Biochemist: The target is an SgcJ/EcaC family oxidoreductase from Rudaea: MLPAIRLSTDLFRSATLRALCLAPLLSVAAAQTHTKASSVRDDDLADARRAILAVNADWIVAMRARDAHRAALAYAEDAVFVTREGRVLSGRVEIEKAVAARTMQGTTLVDGALQDDGLQRAGALVYEWGHSSLKWRTAEGGIQSTEGHFLTVWKRAPDAHWQIIRNLTL

The starting nanobody, numbered sequentially, is: EVQLVESGGGLVQPGGSLRLSCTASGMISSAYAMGWYRQAPGNQRELAATISSVGYKSYADSVKGRFTISRDKNTVYLQMNSLKPEDTAVYYCHLVQLSESGSVKDYWGQGTQVTVSS

Modelled complex:
């Protein structure tokens, strides 16, 4: 007899009050806690991302201007930069010297990208990793390309600005 | 997009002064650098001065001590003192930022002529 449909259907729909009773307070609290924590993390990371973009844009400008001192200001005083060749530059002063030596060769940055593959906050630190693709005009007028991967560790200083404390290029 | 509107060019005698200004519009972020490039006839466009969003400044050696760049929000100024005939060029306002994908994005004004002639 097909009336069994109504019997089963109505009883199952009443039994599916489980969807209305599935821990409503716990689910709401968990969702609110998750949303609040995620919102706070997203705000902090977005602020860091904006600051990192500004520092990276200024680095491009400083390199085009052959201003080694300005290029080095992105780095904390005790920053460490490891070159693709494995040379360790300890401190902003050594980083500035290395940049100055490069700019004296007459090369000029003409194009590029600093493409982030990831950005992750860990307490006071932000880890940025990605890919760089830079094109340089030589003194002879030719174009040279440098490509590589990077890991950059950023720290918010006590005055709230962001600085590079570690920079590894591969 | 970003638009750059320049003003302040003109004709001046050697030793004179001019002040260029450039206002950026259509931009929301403060995460950019602005400046001035110049191009004399037959030459490549070259940097004259830049200023970052936090006030870091750079100058070409040929203008150090004579030119002063400054910034008030979205407006950049170039005070040019002790002008020489070699300063004759079209001066272009420039803005650079990184896109969200990390690409360098350059924006240019229309240019304003500066002529230094006796």
């Amino acid at each position: 007899m097909l009336p069994a449909i109504r019997l089963s259907t109505d009883l199952f729909r009443s039994a599916t009050l489980r969807a209305l009773c599935l821990a409503p307070l716990l689910s709401v609290a968990a969702a609110q806690t998750h949303t609040k924590a995620s919102s706070v993390r997203d705000d902090d990371l977005a602020d860091a991302r904006r600051a990192i973009l500004a520092v990276n844009a200024d680095w491009i400008v400083a390199m085009r201007a052959r201003d080694a001192h300005r290029a080095a200001l992105a780095y904390a005083e005790d920053a460490v930069f490891v070159t693709r060749e494995g040379r360790v530059l300890s401190g902003r002063v050594e980083i500035e010297k290395a940049v100055a030596a490069r700019t004296m060769q007459g090369t000029t940055l003409v194009d590029g990208a600093l493409q982030d593959d990831g950005l992750q906050r860990a307490g006071a630190l932000v880890y940025e990793w990605g890919h760089s693709s830079l094109k340089w005009r030589t003194a002879e007028g030719g174009i040279q390309s440098t490509e590589g991967h990077f890991l950059t560790v950023w720290k918010r200083a006590p005055d709230a600005h962001w600085q590079i404390i570690r920079n590894l290029t591969l | 997009e970003v638009q750059l509107v320049e003003s302040g060019g003109g004709l001046v005698q050697p030793g004179g002064s001019l002040r260029l200004s450039c206002t950026a519009s259509g931009m929301i972020s403060s995460a950019y650098a602005m400046g001035w490039y110049r191009q004399a006839p037959g030459n490549q466009r070259e940097l004259a001065a830049t200023i970052s969003s936090v006030g870091y400044k750079s100058y070409a050696d040929s203008v150090k001590g004579r030119f002063t760049i400054s910034r008030d929000k979205n407006t950049v100024y170039l005070q040019m003192n002790s002008l020489k005939p070699e300063d004759t060029a079209v001066y272009y306002c420039h803005l650079v930022q990184l896109s969200e994908s990390g690409s360098v994005k350059d924006y240019w004004g229309q240019g304003t002529q500066v002529t230094v002639s006796s």

Structural biologist: However plausible, these structures and binding effects are predictions, not measurements.

Biochemist: Binder Ser58 hydrogen-bonds to target Asp67 and Arg70, while binder Val104 touches target Ile60 and pairs backbones with Gly112. Should S58P+V104T be considered a gain-of-binding variant?

Structural biologist: No, predicted binding falls sharply, and no reliable pose emerges. Proline lacks serine's hydrogen-bonding hydroxyl, though either substitution could be responsible.

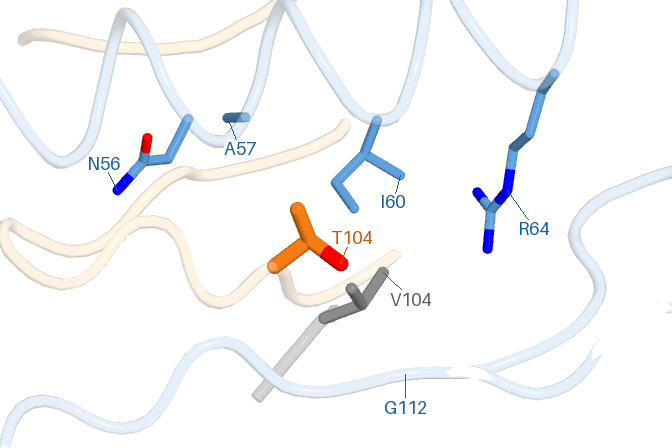
V104T is overlaid on the earlier pose near target Ile60 and Gly112, with the old side chain gray, the new orange and target residues blue. Dashes in these pictures mark polar contacts in a single prediction; some don't hold up in repeat predictions, and the text doesn't count them.

Biochemist: In CDR3, Val96 rests on target Val61, and Ser99 grazes target Leu53. Is V96L+S99W predicted to strengthen or weaken binding?

Structural biologist: Predicted to strengthen it, so both carry forward. Leu96 reaches target Arg64 as well as Val61, while Trp99 stays peripheral, suggesting that leucine's extra reach helps. Binder Ser52 gains a hydrogen bond to target Asp58, although binder Val104 loses its backbone pairing.

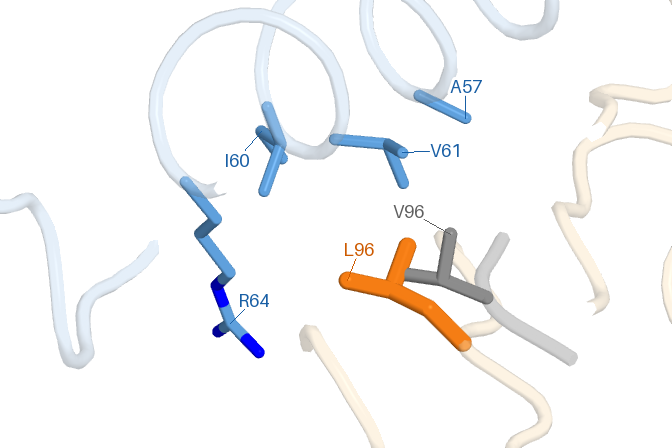
V96L is shown with target Val61 and Arg64.

Biochemist: In CDR2, Val54 contacts target Ala54, Val55 and Asp58, and Tyr56 contacts target Asp58, Arg70 and Leu73. Hypothetically, would V54L+Y56R make binding worse or better?

Structural biologist: Better, as modelled, and both stay. Those contacts persist, and Arg56 adds a salt bridge to target Asp58. Positive charge probably suits that acidic neighbour, though the larger Leu54 may contribute.

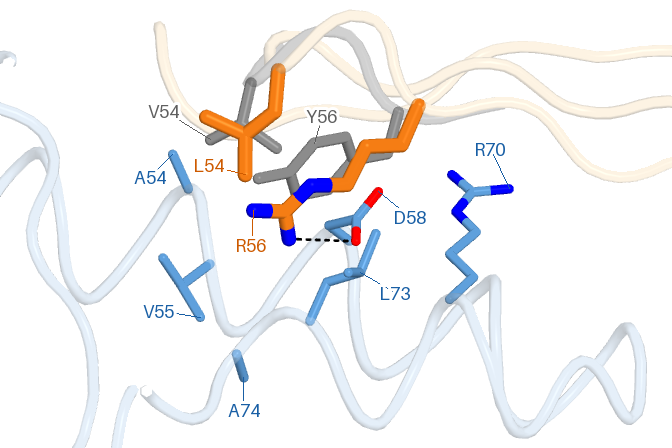
V54L+Y56R appears beside target Ala54, Val55, Asp58, Arg70 and Leu73.

Biochemist: Binder Ser52 hydrogen-bonds to target Asp58, and binder Glu100 touches target Arg49 and Leu53. Assume S52K+E100G is introduced. Is binding predicted to drop?

Structural biologist: Yes, steeply, with no dependable placement. Despite its complementary charge, lysine may not fit where serine sits, and glycine may loosen CDR3.

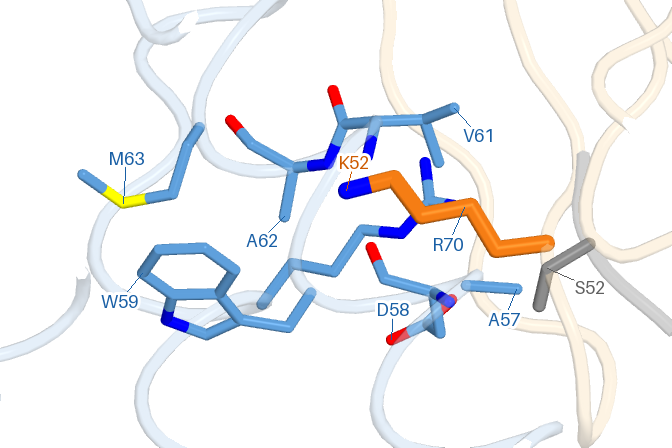
S52K is overlaid on the earlier pose near target Asp58 and Val61.

Biochemist: Ala31 in CDR1 touches target Leu53 and Ala54; Leu98 in CDR3 touches target Leu53, Asn56 and Ala57. Does binding survive A31I+L98K intact?

Structural biologist: No, it is predicted to weaken. The binder shifts, and neither new residue holds a consistent contact. Isoleucine may crowd the target helix, or lysine may suit this largely nonpolar patch poorly.

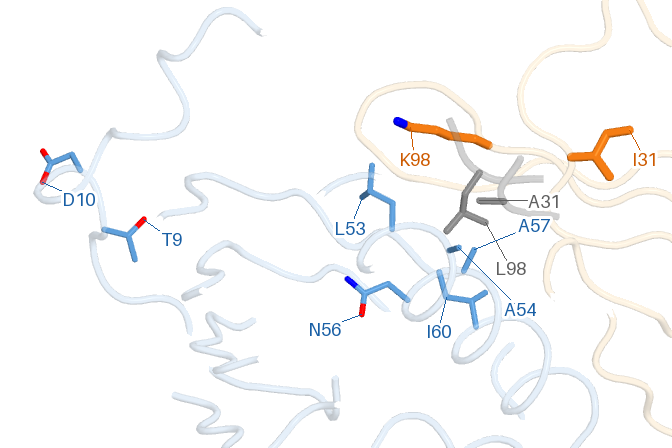
A31I+L98K is shown with target Leu53, Ala54, Asn56 and Ala57.

Biochemist: Binder Tyr32 and Thr50 only skim the target, while Leu96 now sits against target Ala57, Ile60 and Val61. Is Y32F+T50Q+L96E beneficial, detrimental or neutral?

Structural biologist: Strongly detrimental in the prediction, leaving the pose uncertain. Burying glutamate against hydrophobic residues is a likely cost, but the substitutions aren't separated.

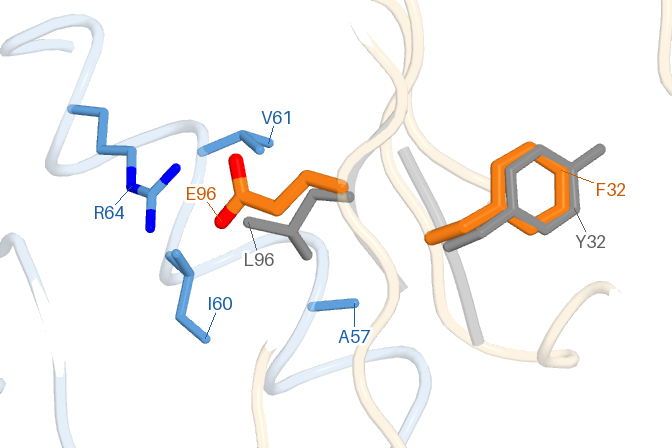
Y32F+L96E is overlaid on the earlier pose near target Ala57, Ile60 and Val61.

Biochemist: Binder Leu98 lies against target Leu53, Asn56 and Ala57, while binder Trp99 and Val104 make only glancing contact. Does L98Y+W99S+V104A count as a gain-of-binding variant?

Structural biologist: Yes, it gains predicted binding and becomes the best design so far. Tyr98 keeps leucine's contacts and reaches target Leu114, hydrogen-bonding to its backbone. The backbones of binder Ala104 and Gly102 bond to target Gln115 and Asp116 respectively, while Ser99 remains peripheral. These bonds plausibly anchor CDR3 along the target strand, although binder Asp106 now approaches the like-charged target Asp111.

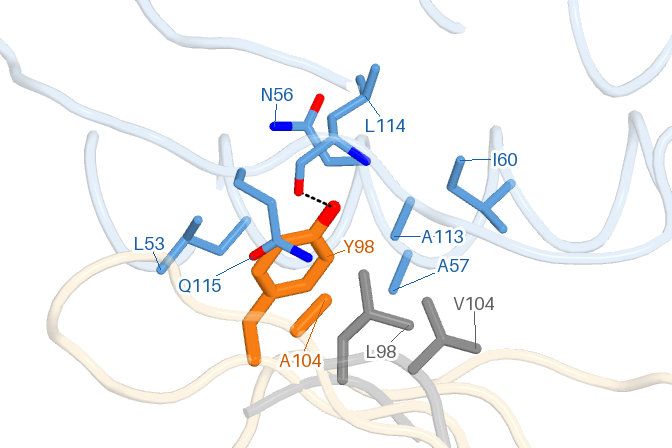
L98Y+V104A appears beside target Leu53, Leu114 and Gln115.

Biochemist: Binder Thr50 touches target Val61, and Tyr98 spans from target Leu53 to Leu114. Would T50S+Y98N strengthen or weaken predicted binding?

Structural biologist: It is predicted to weaken it greatly. Ser50 hydrogen-bonds to target Arg70, and Asn98 to the backbone of target Leu53, but the bonds to target Leu114, Gln115 and Asp116 disappear. Asparagine is probably too short to span that gap.

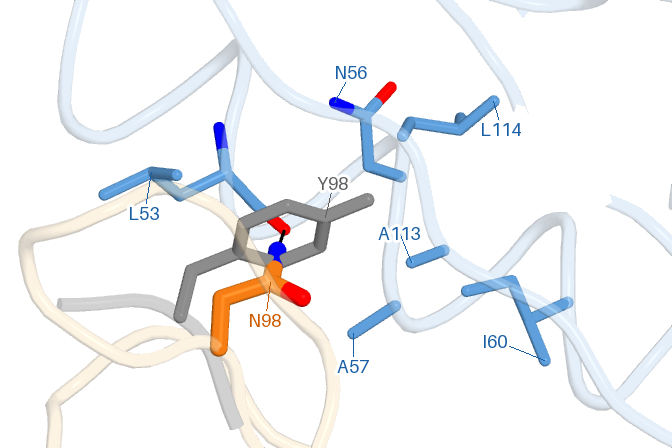
Y98N is shown with target Leu53 and Leu114.

Biochemist: Binder Arg56 forms a salt bridge with target Asp58, and binder Lys57 brushes target Asp67 and Arg70. Would R56K+K57D make binding worse or better?

Structural biologist: Neither; predicted binding is about the same, and the best design so far stands. Lys56 keeps arginine's packing without the salt bridge, and Asp57 remains marginal. That particular bridge therefore seems dispensable, at least with a positive residue retained.

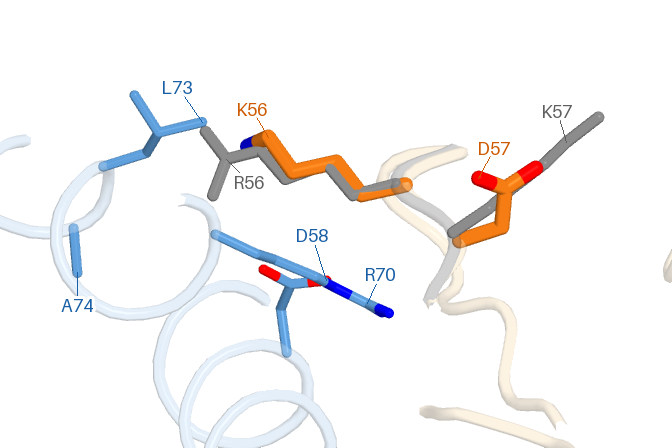
R56K+K57D appears beside target Asp58, Arg70 and Leu73.

Biochemist: Binder Thr50 meets target Val61, Leu96 meets target Ala57 and Ile60, and Gly102 pairs backbones with target Asp116. Suppose T50Y+L96V+G102F is introduced. Does predicted binding drop?

Structural biologist: Yes, heavily, and the complex cannot be modelled reliably. The aromatic rings may crowd positions suited to small residues, while valine shortens the hydrophobic reach.

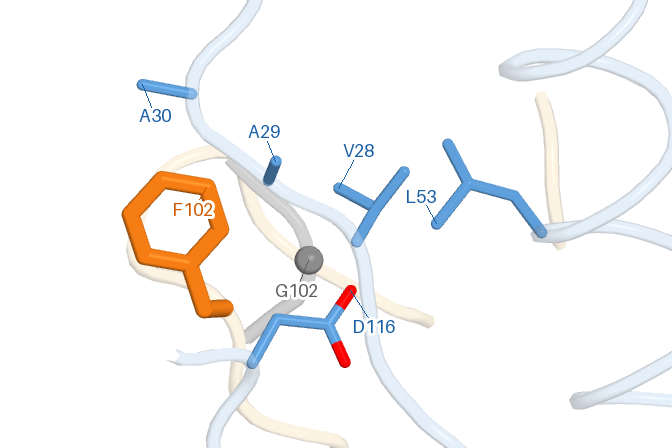
G102F is shown with target Leu53 and Asp116.

Biochemist: Binder Ser30 and Ser101 hardly reach the target, whereas Ser58 bonds to target Asp67 and Arg70. Does binding survive S30G+S58A+S101I intact?

Structural biologist: No, predicted binding weakens severely, with no trustworthy pose. As with proline, losing the Ser58 hydroxyl is a reasonable suspect, though it isn't isolated.

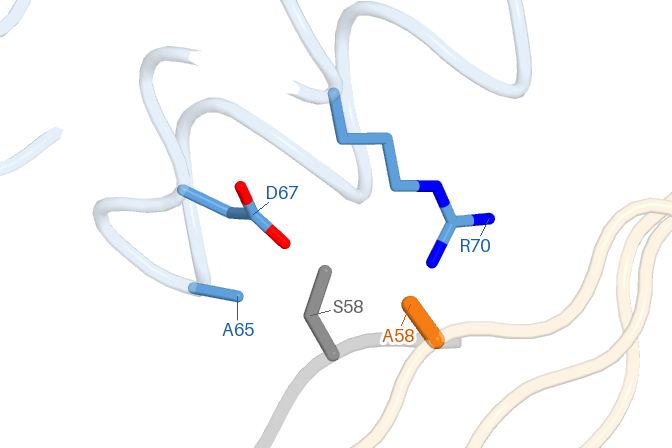
S58A appears beside target Asp67 and Arg70.

Biochemist: Binder Arg56 pairs with target Asp58, and the Ala104 backbone bonds to target Gln115. Choose a label for R56Y+A104S: beneficial, detrimental or neutral.

Structural biologist: Detrimental, by a wide predicted margin. Tyr56 keeps the packing but loses the charge and salt bridge. Ser104 only grazes the target, and CDR3 loses its bonds to target Leu114, Gln115 and Asp116. Since lysine manages without the bridge, the lost charge or CDR3 anchoring may matter more.

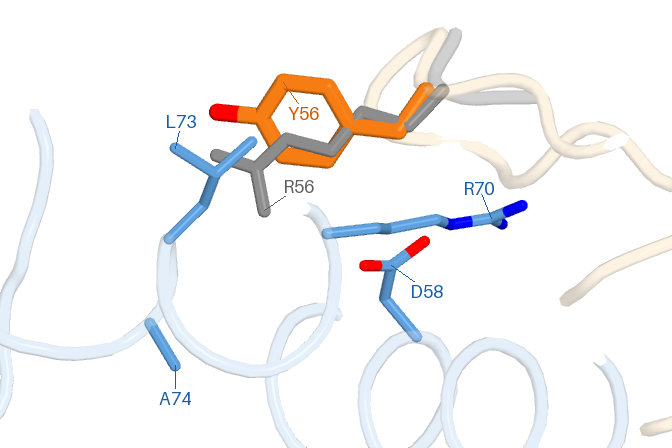
R56Y is shown with target Asp58, Arg70 and Leu73.

Biochemist: Ala33 in CDR1 rests on target Val61, and Arg56 lies along target Asp58, Arg70 and Leu73. Is A33F+R56I a gain-of-binding variant?

Structural biologist: No, the computed loss is large, and no clear pose forms. Phenylalanine may be too bulky against target Val61, and isoleucine offers target Asp58 no complementary charge.

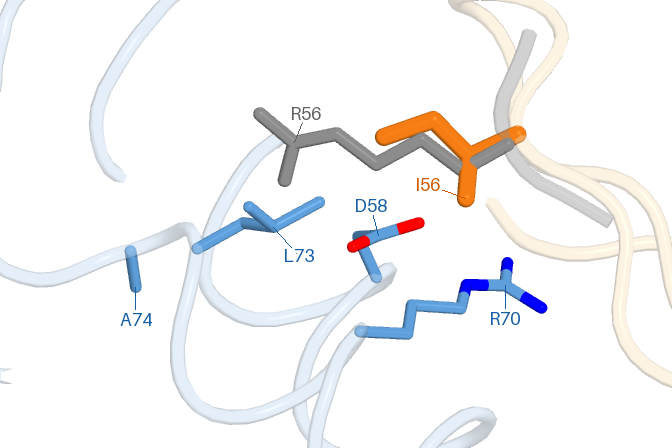
R56I is overlaid on the earlier pose near target Asp58, Arg70 and Leu73.

Biochemist: Binder Thr50 and Leu96 together cover target Ala57, Ile60 and Val61. Is T50I+L96R expected to strengthen or weaken binding?

Structural biologist: Expected to weaken it greatly. The binder moves, leaving Ile50 brushing target Glu85 and Arg96 without a stable partner. As with glutamate, charge at position 96 probably suits the hydrophobic patch poorly.

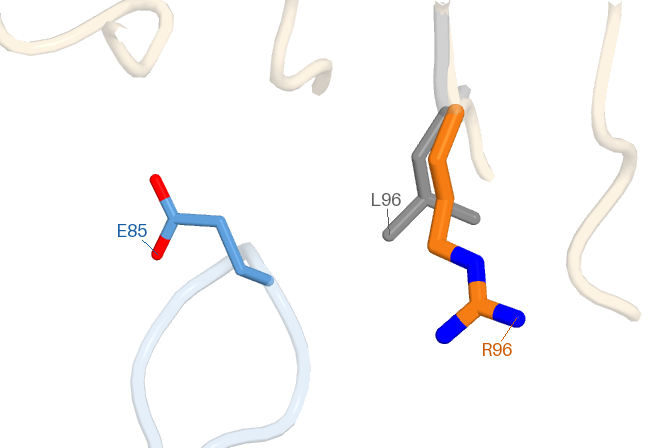
L96R is shown with target Glu85, with the old binder overlaid on the new pose.

Biochemist: Binder Leu54 touches target Ala54, Val55 and Asp58; Ser58 bonds to target Asp67 and Arg70, and Gly102 to target Asp116. Hypothetically, is L54F+S58E+G102R worse or better?

Structural biologist: Far worse in predicted binding, with no convincing placement. Glutamate may repel target Asp67, and the other enlarged side chains may not fit.

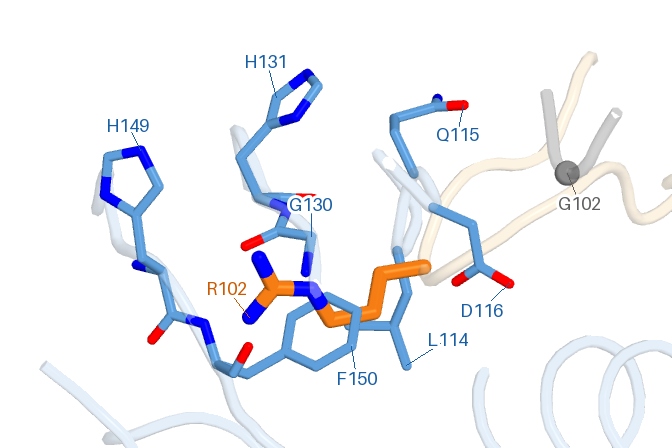
G102R is overlaid on the earlier pose near target Gln115 and Asp116.

Biochemist: Binder Ala33 contacts target Val61, while binder Ile51 and Ser99 just brush target Arg70 and Leu53 respectively. With A33I+I51Q+S99I, is binding predicted to drop?

Structural biologist: Yes, sharply, and the pose is too uncertain for contacts to explain it. Isoleucine may overfill position 33, or glutamine may disturb the nanobody's own packing.

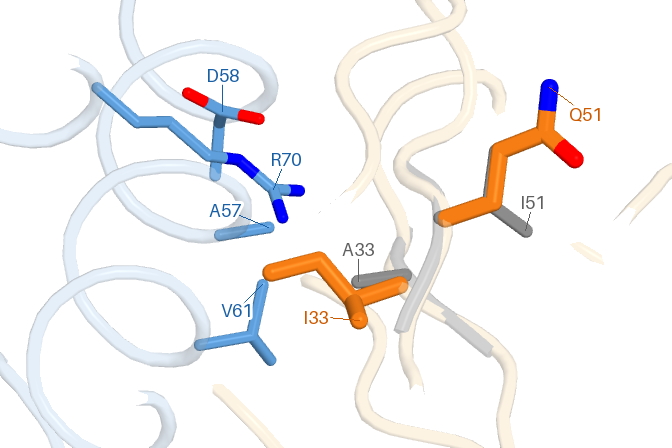
A33I+I51Q is overlaid on the earlier pose near target Val61 and Arg70.

Biochemist: Which design is best overall?

Structural biologist: The one carrying V54L+Y56R+V96L+L98Y+V104A, with position 99 back to serine. Its interface is confidently modelled, and its predicted binding far exceeds the starting design's: EVQLVESGGGLVQPGGSLRLSCTASGMISSAYAMGWYRQAPGNQRELAATISSLGRKSYADSVKGRFTISRDKNTVYLQMNSLKPEDTAVYYCHLLQYSESGSAKDYWGQGTQVTVSS

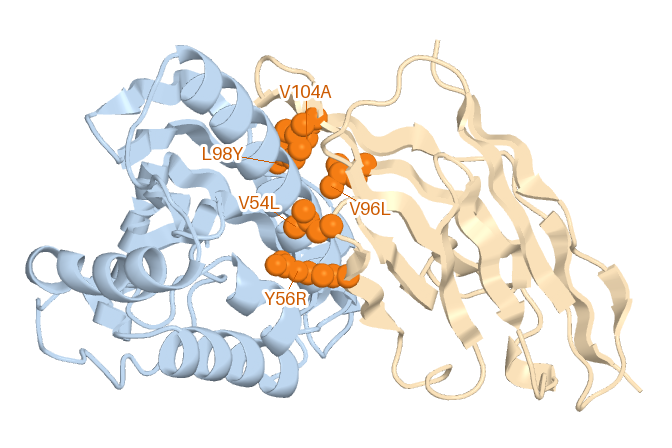
The final complex shows the target in pale blue, the binder in pale orange and the changed side chains as orange spheres.

Biochemist: What does this target want from a binder?

Structural biologist: The predictions favor nonpolar packing along the target helix from Leu53 to Val61, supplied by the binder's small Ala31, Ala33 and Thr50 and its longer Leu54 and Leu96. In CDR2, they favor serines at 52 and 58 for hydrogen bonds to target Asp58, Asp67 and Arg70, with arginine or lysine at 56. In CDR3, they favor Tyr98 reaching target Leu114, small residues at 102 and 104 for backbone bonds to the adjoining strand, and Asp106 pairing with target Arg64.

They argue against charge at binder position 96, lysine or asparagine at 98, bulk at 33, 50, 52 or 102, and replacing Ser58. Because the substitutions come in groups, each single-position preference remains an inference.